# Side-chain chemistry of a minibinder against D-aminoacyl-tRNA deacylase

An exposed β-strand poses a chemical problem with two parts. Its backbone offers hydrogen bonds to a partner strand, but water can supply those too, so a binder must also suit the mixed polar and nonpolar surface nearby. Here that site belonged to D-aminoacyl-tRNA deacylase from the Terrabacteria group, and the partner was a 63-residue minibinder. All structures, and every gain, loss or lack of change, were computed rather than measured.

Target sequence: MRALVQRVNCAQVFIDDDTDKTLAGIISGEPNRAIEKGIVVLLGVGHNDREEDAHRLWRKISSLRIFEDDTHKTNLSLAEVNAQALIVSQFTLFADVSHGRRPSFARSASQEQALSLYRFFCKQVIDTLPSAAFGEFGADMRIALENDGPFTIWIDTDEL

Starting binder: GKSTFSARFEIYITFKEEFKSDLLLLIKSFGDNTEAELEVLHVEFKGEKYYILIIRQTTIFEN

A model of the two together, with the target as the first chain:
């Protein structure tokens, strides 16, 4: 199971396909679709993934020491700074387009498997971080975020 | 015949100008993956300059 983790000052997801609506929606906001200081997690589910992979992935992400303490060192985790997380699924981190214009999804999970594991992952997140926000599985999504420093982290559970 | 299902992702990442190195790292991270289309804007808002990285990606489910 793969994740891209980006530290943010704020982030929001919009369920639409119009860029102008996305920018306008940033101002109005919707509950459970926006966060302030925290992380955005782009989740990719592979065809060999299991619930154990989702559990290991969230345990790893939630324990990352990527937030500054009072001495300006990155020693603190999400919980220690009361930070939030925005979880977005179906970022196709397993897609391979190296051999043509049409994406290859041979390593990606089926839609049914991906939905099941996404729901399991989100359950782990909300159980440990009630302030978390979520995208909508299978919907067209636009995500707006403000980068917070040099923290972009790629995680693959096959390499943990 | 069978219809395909697709989901489109557009990600708008705003960087203060001082974090251009983060922008370049993300561009490099996605540059080896032709699945994603990248666009970079350099804009000014309320007297401050920003970069906006736009990442466009489509997930296609067939069969």
């Amino acid at each position: 199971m793969r994740a891209l983790v980006q530290r943010v000052n704020c982030a929001q997801v919009f369920i639409d396909d119009d860029t102008d609506k996305t920018l306008a929606g940033i101002i109005s906001g919707e509950p459970n679709r926006a966060i302030e200081k925290g992380i955005v997690v782009l989740l990719g589910v592979g065809h060999n993934d299991r619930e154990e992979d989702a559990h290991r992935l969230w345990r790893k992400i939630s324990s990352l020491r990527i937030f500054e303490d009072d001495t300006h060192k990155t020693n603190l985790s999400l919980a220690e700074v009361n930070a939030q997380a925005l979880i977005v699924s179906q970022f196709t981190l397993f897609a391979d387009v190296s051999h043509g214009r049409r994406p290859s999804f041979a390593r990606s999970a089926s839609q049914e498997q991906a939905l099941s594991l996404y729901r399991f992952f989100c359950k782990q997140v909300i159980d440990t971080l009630p302030s978390a926000a979520f995208g909508e599985f299978g919907a067209d999504m636009r995500i707006a975020l403000e980068n917070d420093g040099p923290f972009t982290i790629w995680i693959d559970t096959d390499e943990l | 015949g069978k219809s395909t299902f697709s989901a489109r992702f557009e990600i708008y990442i705003t960087f203060k100008e001082e974090f251009k190195s983060d922008l370049l790292l993300l561009i490099k991270s996605f540059g080896d993956n032709t699945e994603a289309e990248l666009e970079v804007l350099h804009v000014e808002f309320k007297g401050e300059k920003y970069y906006i990285l736009i990442i466009r990606q489509t997930t296609i489910f067939e069969n």

In the starting model, the binder's first strand paired with the target's backbone from Met141 to Asn147. Its first helix lay against target Leu4, Pro150 and Thr152, and its third strand reached target Thr92 and Gln111. Each variant was made from, and compared with, the best design up to that point, called the parent.

## E10K

Binder Glu10, in the first strand, formed a salt bridge with target Arg142, a hydrogen bond to Thr19, and backbone bonds to Met141 and Ile143. Lysine here was strongly disfavored by the calculation. The variant could not be placed reliably on the target, probably because reversing the charge turned attraction to Arg142 into repulsion.

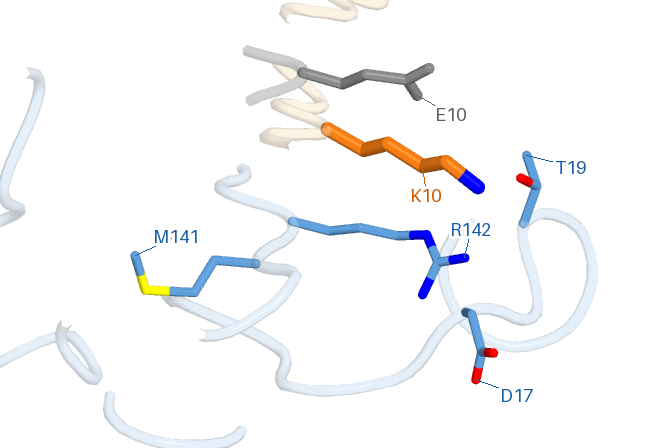
E10K near target Thr19, Met141 and Arg142, with the old side chain gray, the new one orange and target residues blue. Dashes in these pictures mark polar contacts in a single prediction; the discussion ignores those that don't recur across predictions.

## F15Q + N33Q

Binder Phe15 rested against target Asn147 at the end of the first strand, while binder Asn33, in a loop, grazed target Ala95. The calculation heavily disfavored glutamine at both positions and gave no dependable complex. Losing the nonpolar ring may have mattered, but the two effects could not be separated.

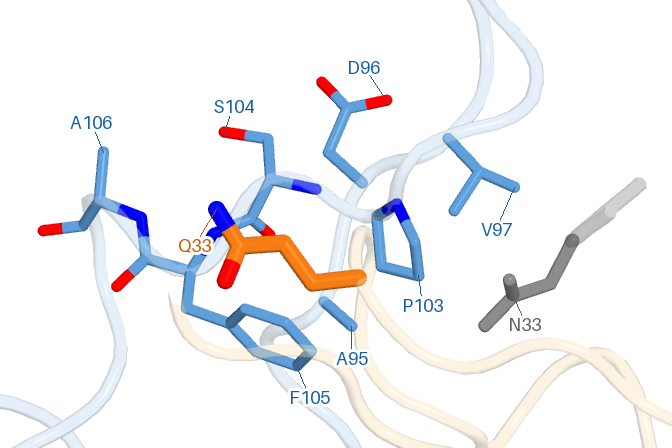
N33Q, overlaid on the parent's pose, near target Ala95, Val97 and Pro103.

## Y12W + E62Y

Binder Tyr12 paired with the backbone of target Ile143 and Leu145, touched Arg142 and Ala144, and hydrogen-bonded to Thr19. Binder Glu62, in the third strand, had no lasting contact. This variant was disfavored, and its placement was uncertain. A bulkier ring without the hydroxyl might have fitted position 12 poorly, though either mutation could have been responsible.

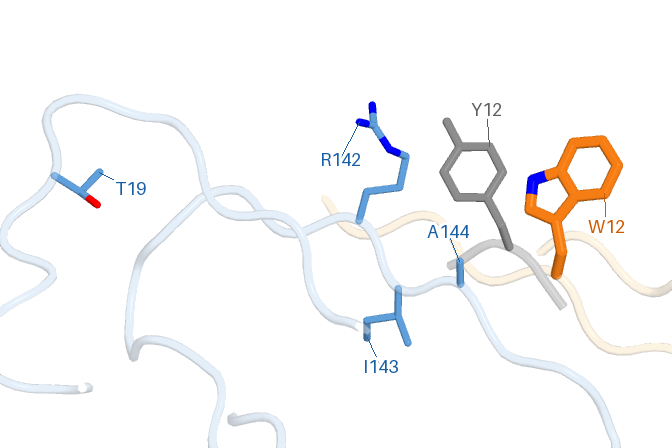
Y12W beside target Thr19, Arg142, Ile143 and Ala144.

## S29I

Ser29, on the binder's first helix, made no consistent contact with the target. Isoleucine was strongly favored by the calculation, and this variant became the parent.

Ile29 packed against target Leu4 and Trp154. The likely gain came from covering nonpolar surface that a small, polar serine could not shield from water. Other contacts shifted too: binder Asp22 exchanged its hydrogen bond to target Asn147 for bonds to the backbone of Phe151 and Thr152. Binder Phe19 reached target Pro150, while binder Tyr12 lost touch with target Arg142.

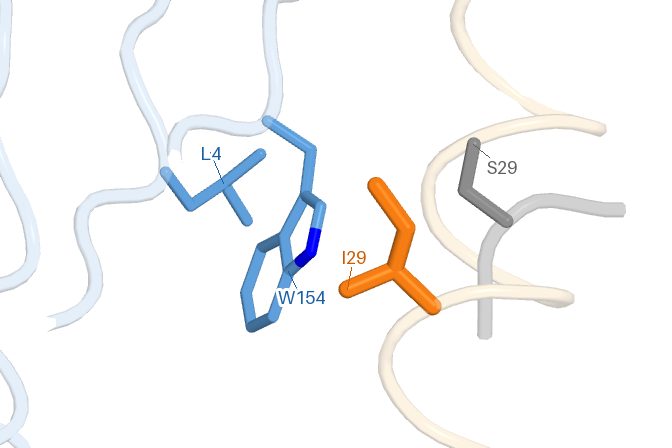
S29I with target Leu4 and Trp154.

## Y12D + L26N

In the new parent, binder Tyr12 bonded through its backbone to target Ile143 and Leu145, and Leu26 of the binder helix lay on target Leu4, Gln6 and Thr152. The pair of mutations was sharply disfavored, leaving no trustworthy pose. Aspartate is a poor strand former, and asparagine a polar substitute for leucine, so both were plausible causes.

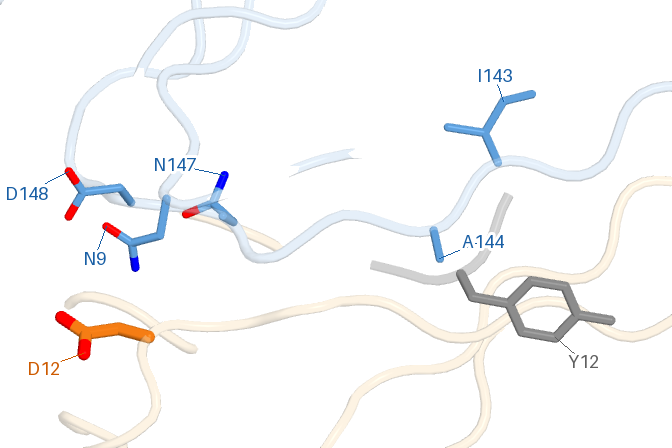
Y12D, overlaid on the parent's pose, near target Ile143, Ala144 and Asn147.

## F19N + Q57S

Phe19, in a binder loop, covered target Asp148, Gly149 and Pro150. Gln57, in the binder's third strand, hydrogen-bonded to target Gln90 and Thr92. The calculation was indifferent to this variant, and the parent was kept.

Asn19 retained only the Gly149 contact, and Ser57 scarcely reached the former partners. Binder Asp22 regained its bond to target Asn147 but lost packing and a backbone bond at Thr152. Neither original side chain appeared essential.

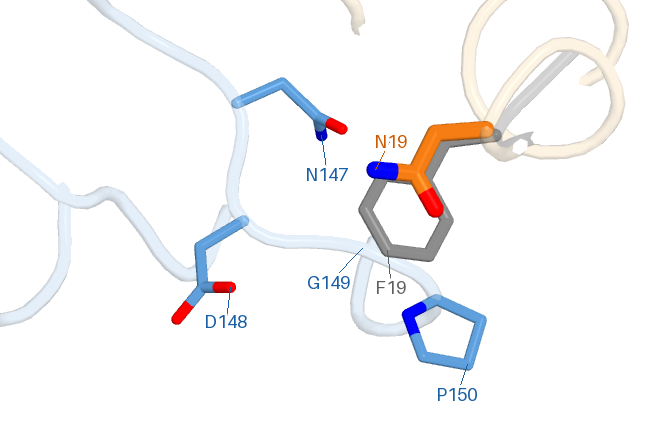
F19N alongside target Asp148, Gly149 and Pro150.

## F19P + L26M

Binder Phe19 lay along target Asp148 to Pro150, and binder Leu26 touched target Leu4, Gln6 and Thr152. Together, proline and methionine were strongly disfavored, and no reliable arrangement emerged. Proline restricts the backbone and may have distorted the loop, but this variant alone could not clear methionine.

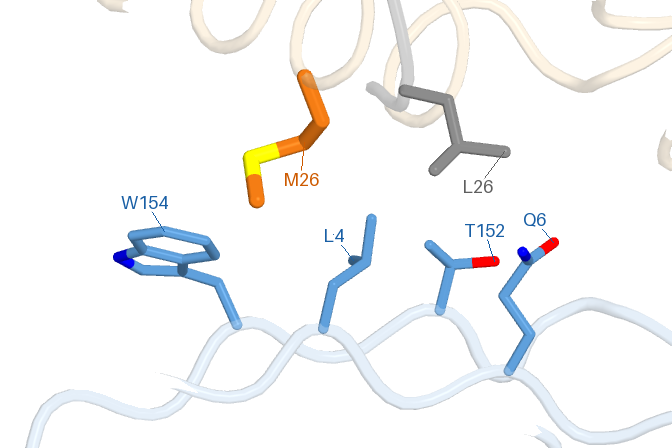
L26M, overlaid on the parent's pose, with target Leu4, Gln6, Thr152 and Trp154.

## D22F

Asp22, on the binder helix, touched target Pro150 and hydrogen-bonded to the Thr152 side chain and the backbone of Phe151 and Thr152. The calculation disfavored phenylalanine by a wide margin.

The ring touched target Gln6, Asn147 and Pro150 through Thr152, but could not replace the hydrogen bonds. Binder Leu25 lost target Thr152 and binder Leu26 lost target Leu4 and Gln6, although binder Thr34 gained target Leu93. The mutation probably removed a polar anchor and displaced the helix. A side chain can touch more of the target while worsening the overall fit.

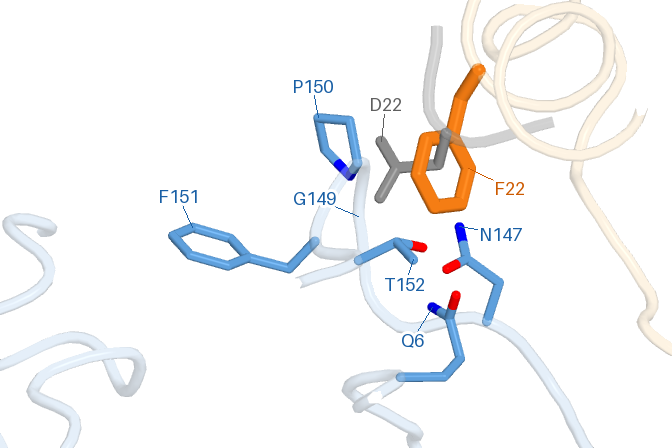
D22F among target Gln6, Asn147, Pro150, Phe151 and Thr152.

## I13W

Binder Ile13, in the first strand, sat against target Leu145. Tryptophan was neither favored nor disfavored and was not carried forward. It kept that contact, reached target Leu4 and Leu42, and hydrogen-bonded to Gln6. New bonds also joined binder Asp22 to target Asn147 and binder Asn33 to target Thr92. However, binder Leu26 lost Gln6 and Asp22 lost its bond to the target Thr152 backbone, so gains and losses may have cancelled.

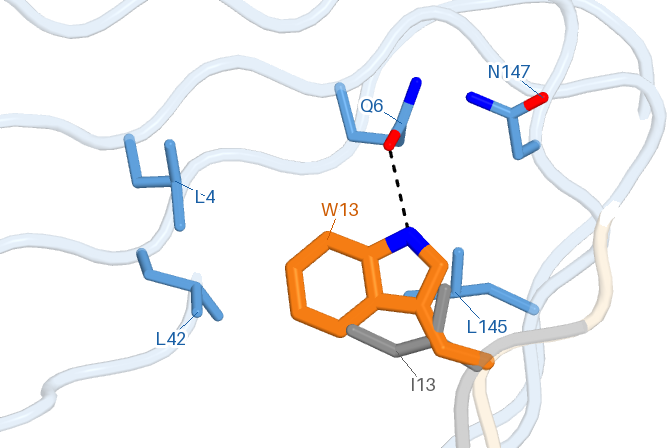
I13W with target Leu4, Gln6, Leu42 and Leu145.

## F19L + L26A

These mutations shrank binder Phe19, which lay on the target loop around Gly149, and binder Leu26, which met target Leu4, Gln6 and Thr152. The result was heavily disfavored, with no well-defined complex. Since position 19 had accepted asparagine, the likelier cause was alanine leaving a gap beneath the helix, though that mutation was not isolated.

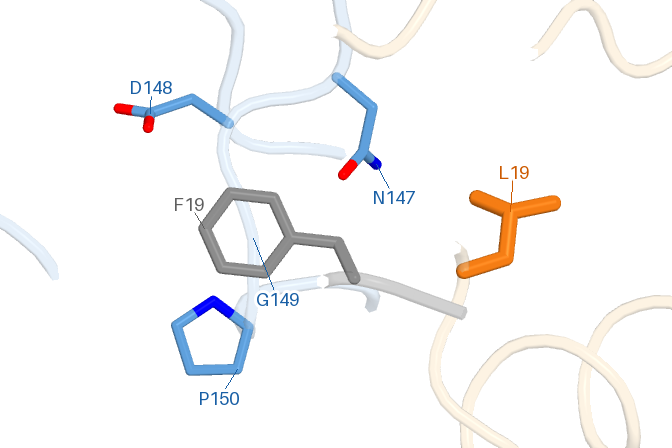
F19L, overlaid on the parent's pose, beside target Asn147 through Pro150.

## Q57S

Binder Gln57, the hydrogen-bond partner of target Gln90 and Thr92, was next mutated alone. The calculation registered essentially no change, and the parent stayed. Serine only brushed those residues. The lost bonds may have been worth little because water could replace them.

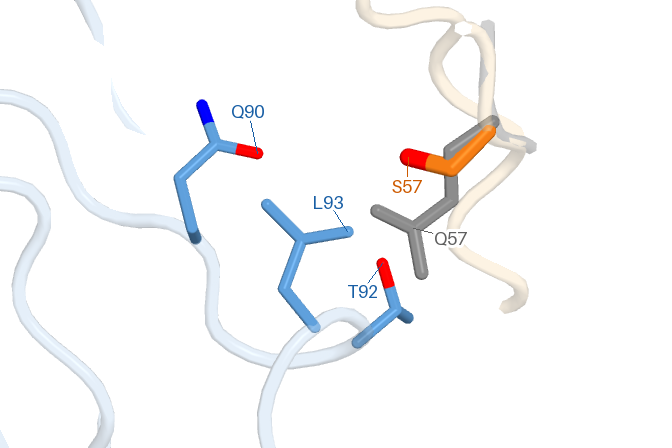
Q57S near target Gln90, Thr92 and Leu93.

## A7S + T34D

Ala7 in the binder's first strand touched target Gly138, and Thr34 in a binder loop touched target Thr92. The variant proved neutral and was set aside. Ser7 skimmed target Gly138 through Asp140, while Asp34 made no persistent contact, suggesting that both positions were peripheral.

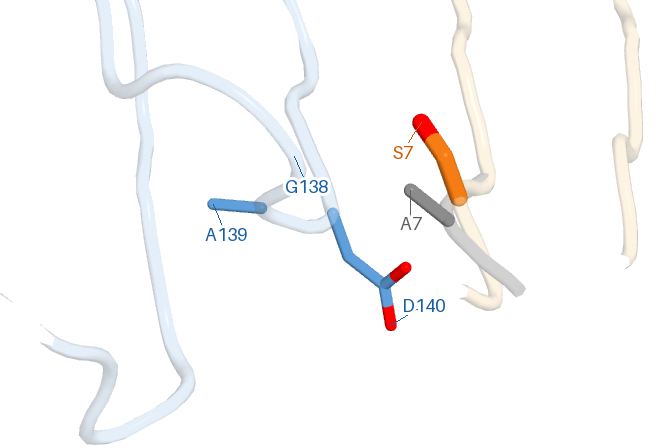
A7S beside target Gly138, Ala139 and Asp140.

## D22R + E62R

Binder Asp22 hydrogen-bonded to target Phe151 and Thr152, whereas binder Glu62 only just reached target Gln111. The calculation strongly disfavored the two arginines and could not settle on a pose. Arginine is long and cannot accept hydrogen bonds as a carboxylate does. Taken with D22F, this pointed to position 22, without excluding a contribution from position 62.

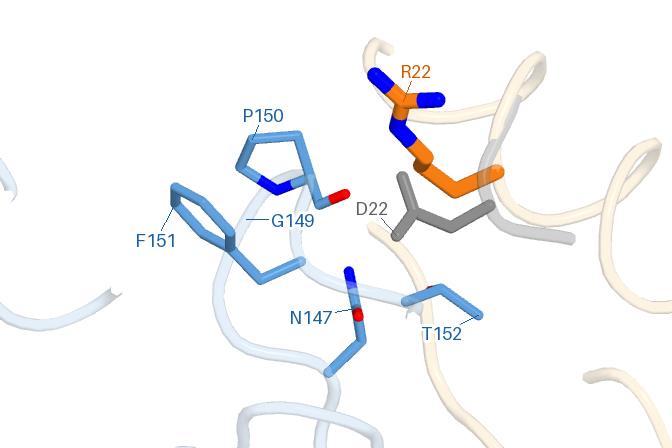
D22R near target Asn147, Pro150, Phe151 and Thr152.

## L26M

Binder Leu26, seated on target Leu4, Gln6 and Thr152, was here replaced on its own. Methionine came out level with the parent and was not retained. It touched the same residues, and binder Phe61 gained a contact with target Gly138. A nonpolar chain of similar size apparently sufficed, which implicated proline, or the combination, in the F19P + L26M result.

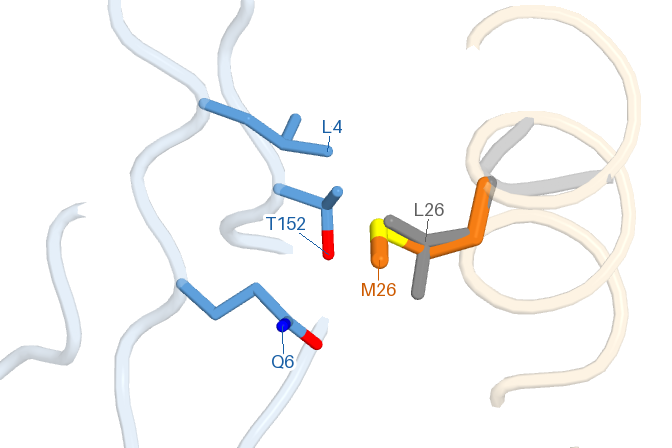
L26M against target Leu4, Gln6 and Thr152.

## F9N

Binder Phe9, in the first strand, leaned on target Gln90 and Met141. The calculation had no clear preference between it and asparagine, so the parent remained. Asn9 hydrogen-bonded to Gln90, which may have compensated for the lost ring packing.

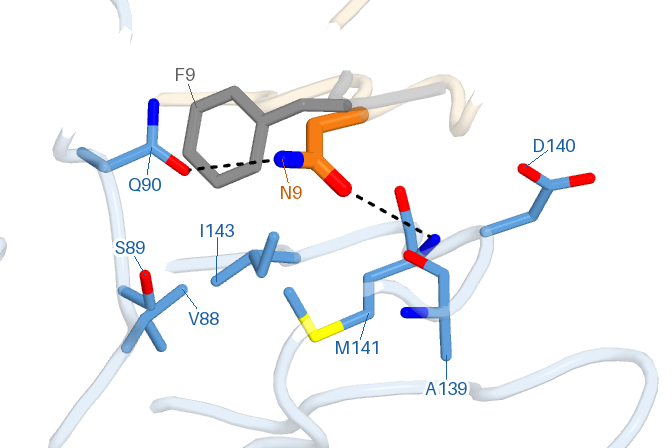
F9N near target Ser89, Gln90 and Met141.

## F61Y

Phe61, in the binder's third strand, contacted target Phe91 and Gln111. Adding a hydroxyl made no appreciable difference, and the mutation was not adopted. Tyr61 kept both partners and added target Phe137 and Gly138, but this extra contact seemed to contribute little.

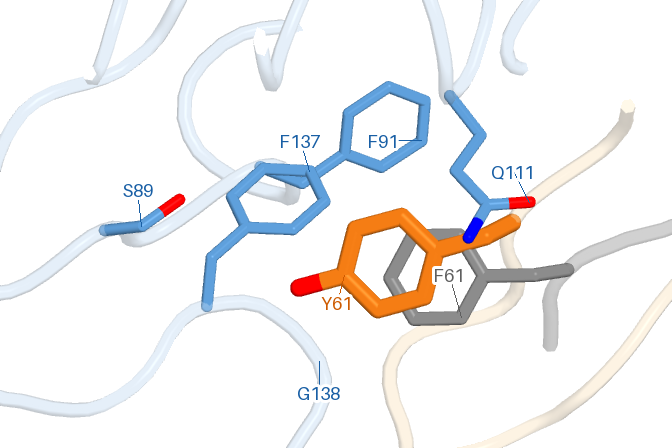
F61Y with target Phe91, Gln111, Phe137 and Gly138.

## F9Q + F15I

Two rings in the binder's first strand were replaced: Phe9, against target Gln90 and Met141, and Phe15, against target Asn147. This variant was favored by the calculation and became the parent.

Gln9 kept the Met141 contact and hydrogen-bonded to the backbone of target Ser89, while Ile15 still met Asn147. Binder Asp22 gained packing and a hydrogen bond at Asn147, and binder Asp32 reached target Val97. Being longer than asparagine, glutamine may have combined a polar bond with packing, and β-branched isoleucine suits strands. Neither mutation could be credited alone.

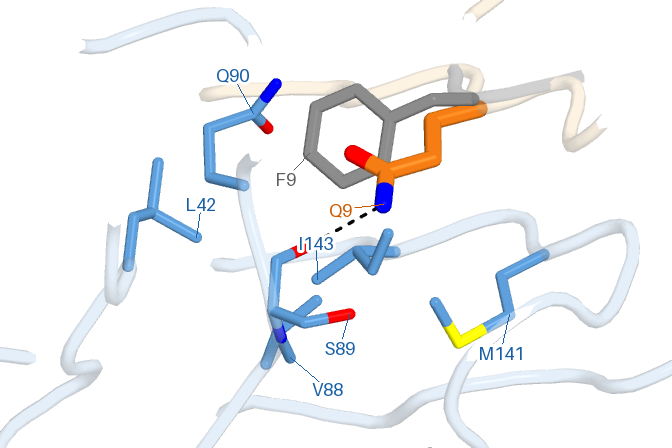
F9Q among target Val88, Ser89, Gln90 and Met141.

## F61L

Binder Phe61 still rested on target Phe91 and Gln111. Leucine was neutral in the calculation and left the parent in place. It preserved both contacts and added target Phe137, while binder Glu62 formed a backbone bond with Gln111. An aromatic ring therefore seemed unnecessary here.

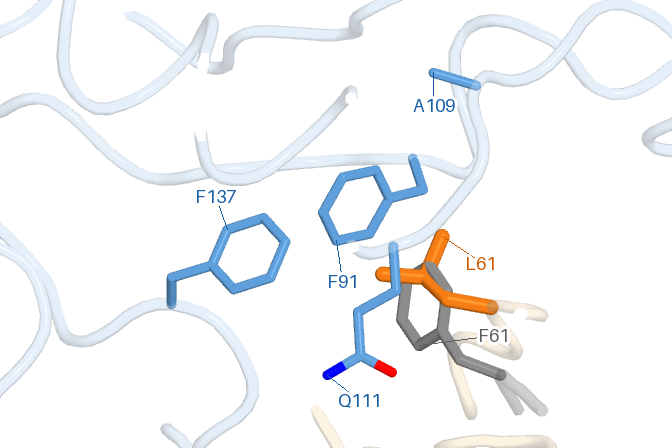
F61L near target Phe91, Gln111 and Phe137.

## The best design and what the target wants

The best design carried S29I + F9Q + F15I. It was strongly favored over the start, and its interface was predicted with confidence.

Final binder: GKSTFSARQEIYITIKEEFKSDLLLLIKIFGDNTEAELEVLHVEFKGEKYYILIIRQTTIFEN

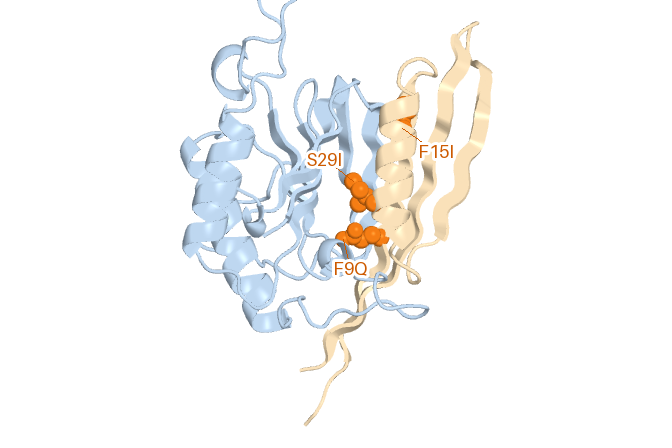
The whole final complex, with the target pale blue, the binder pale orange and side chains that differ from the start as orange spheres.

The predictions favored a binder strand paired along target Met141 to Asn147, with glutamate at binder position 10 beside target Arg142 and tyrosine retained at 12. In that strand, Gln9 and Ile15 were favored as a pair. On the binder helix, they favored a small hydrogen-bond acceptor, Asp22, at target Phe151 and Thr152, followed by nonpolar side chains: leucine or methionine at 26, and isoleucine at 29 over target Leu4 and Trp154. Binder positions 7, 13, 34, 57 and 61 tolerated the mutations tried, without benefit.

The clearest things to avoid, by these predictions, were a positive charge at binder position 10, a bulky replacement for Asp22, and a small polar residue at 29. Paired mutations also argued, less directly, against a small or polar residue at 26, proline at 19, glutamine at 15, and aspartate or tryptophan at 12.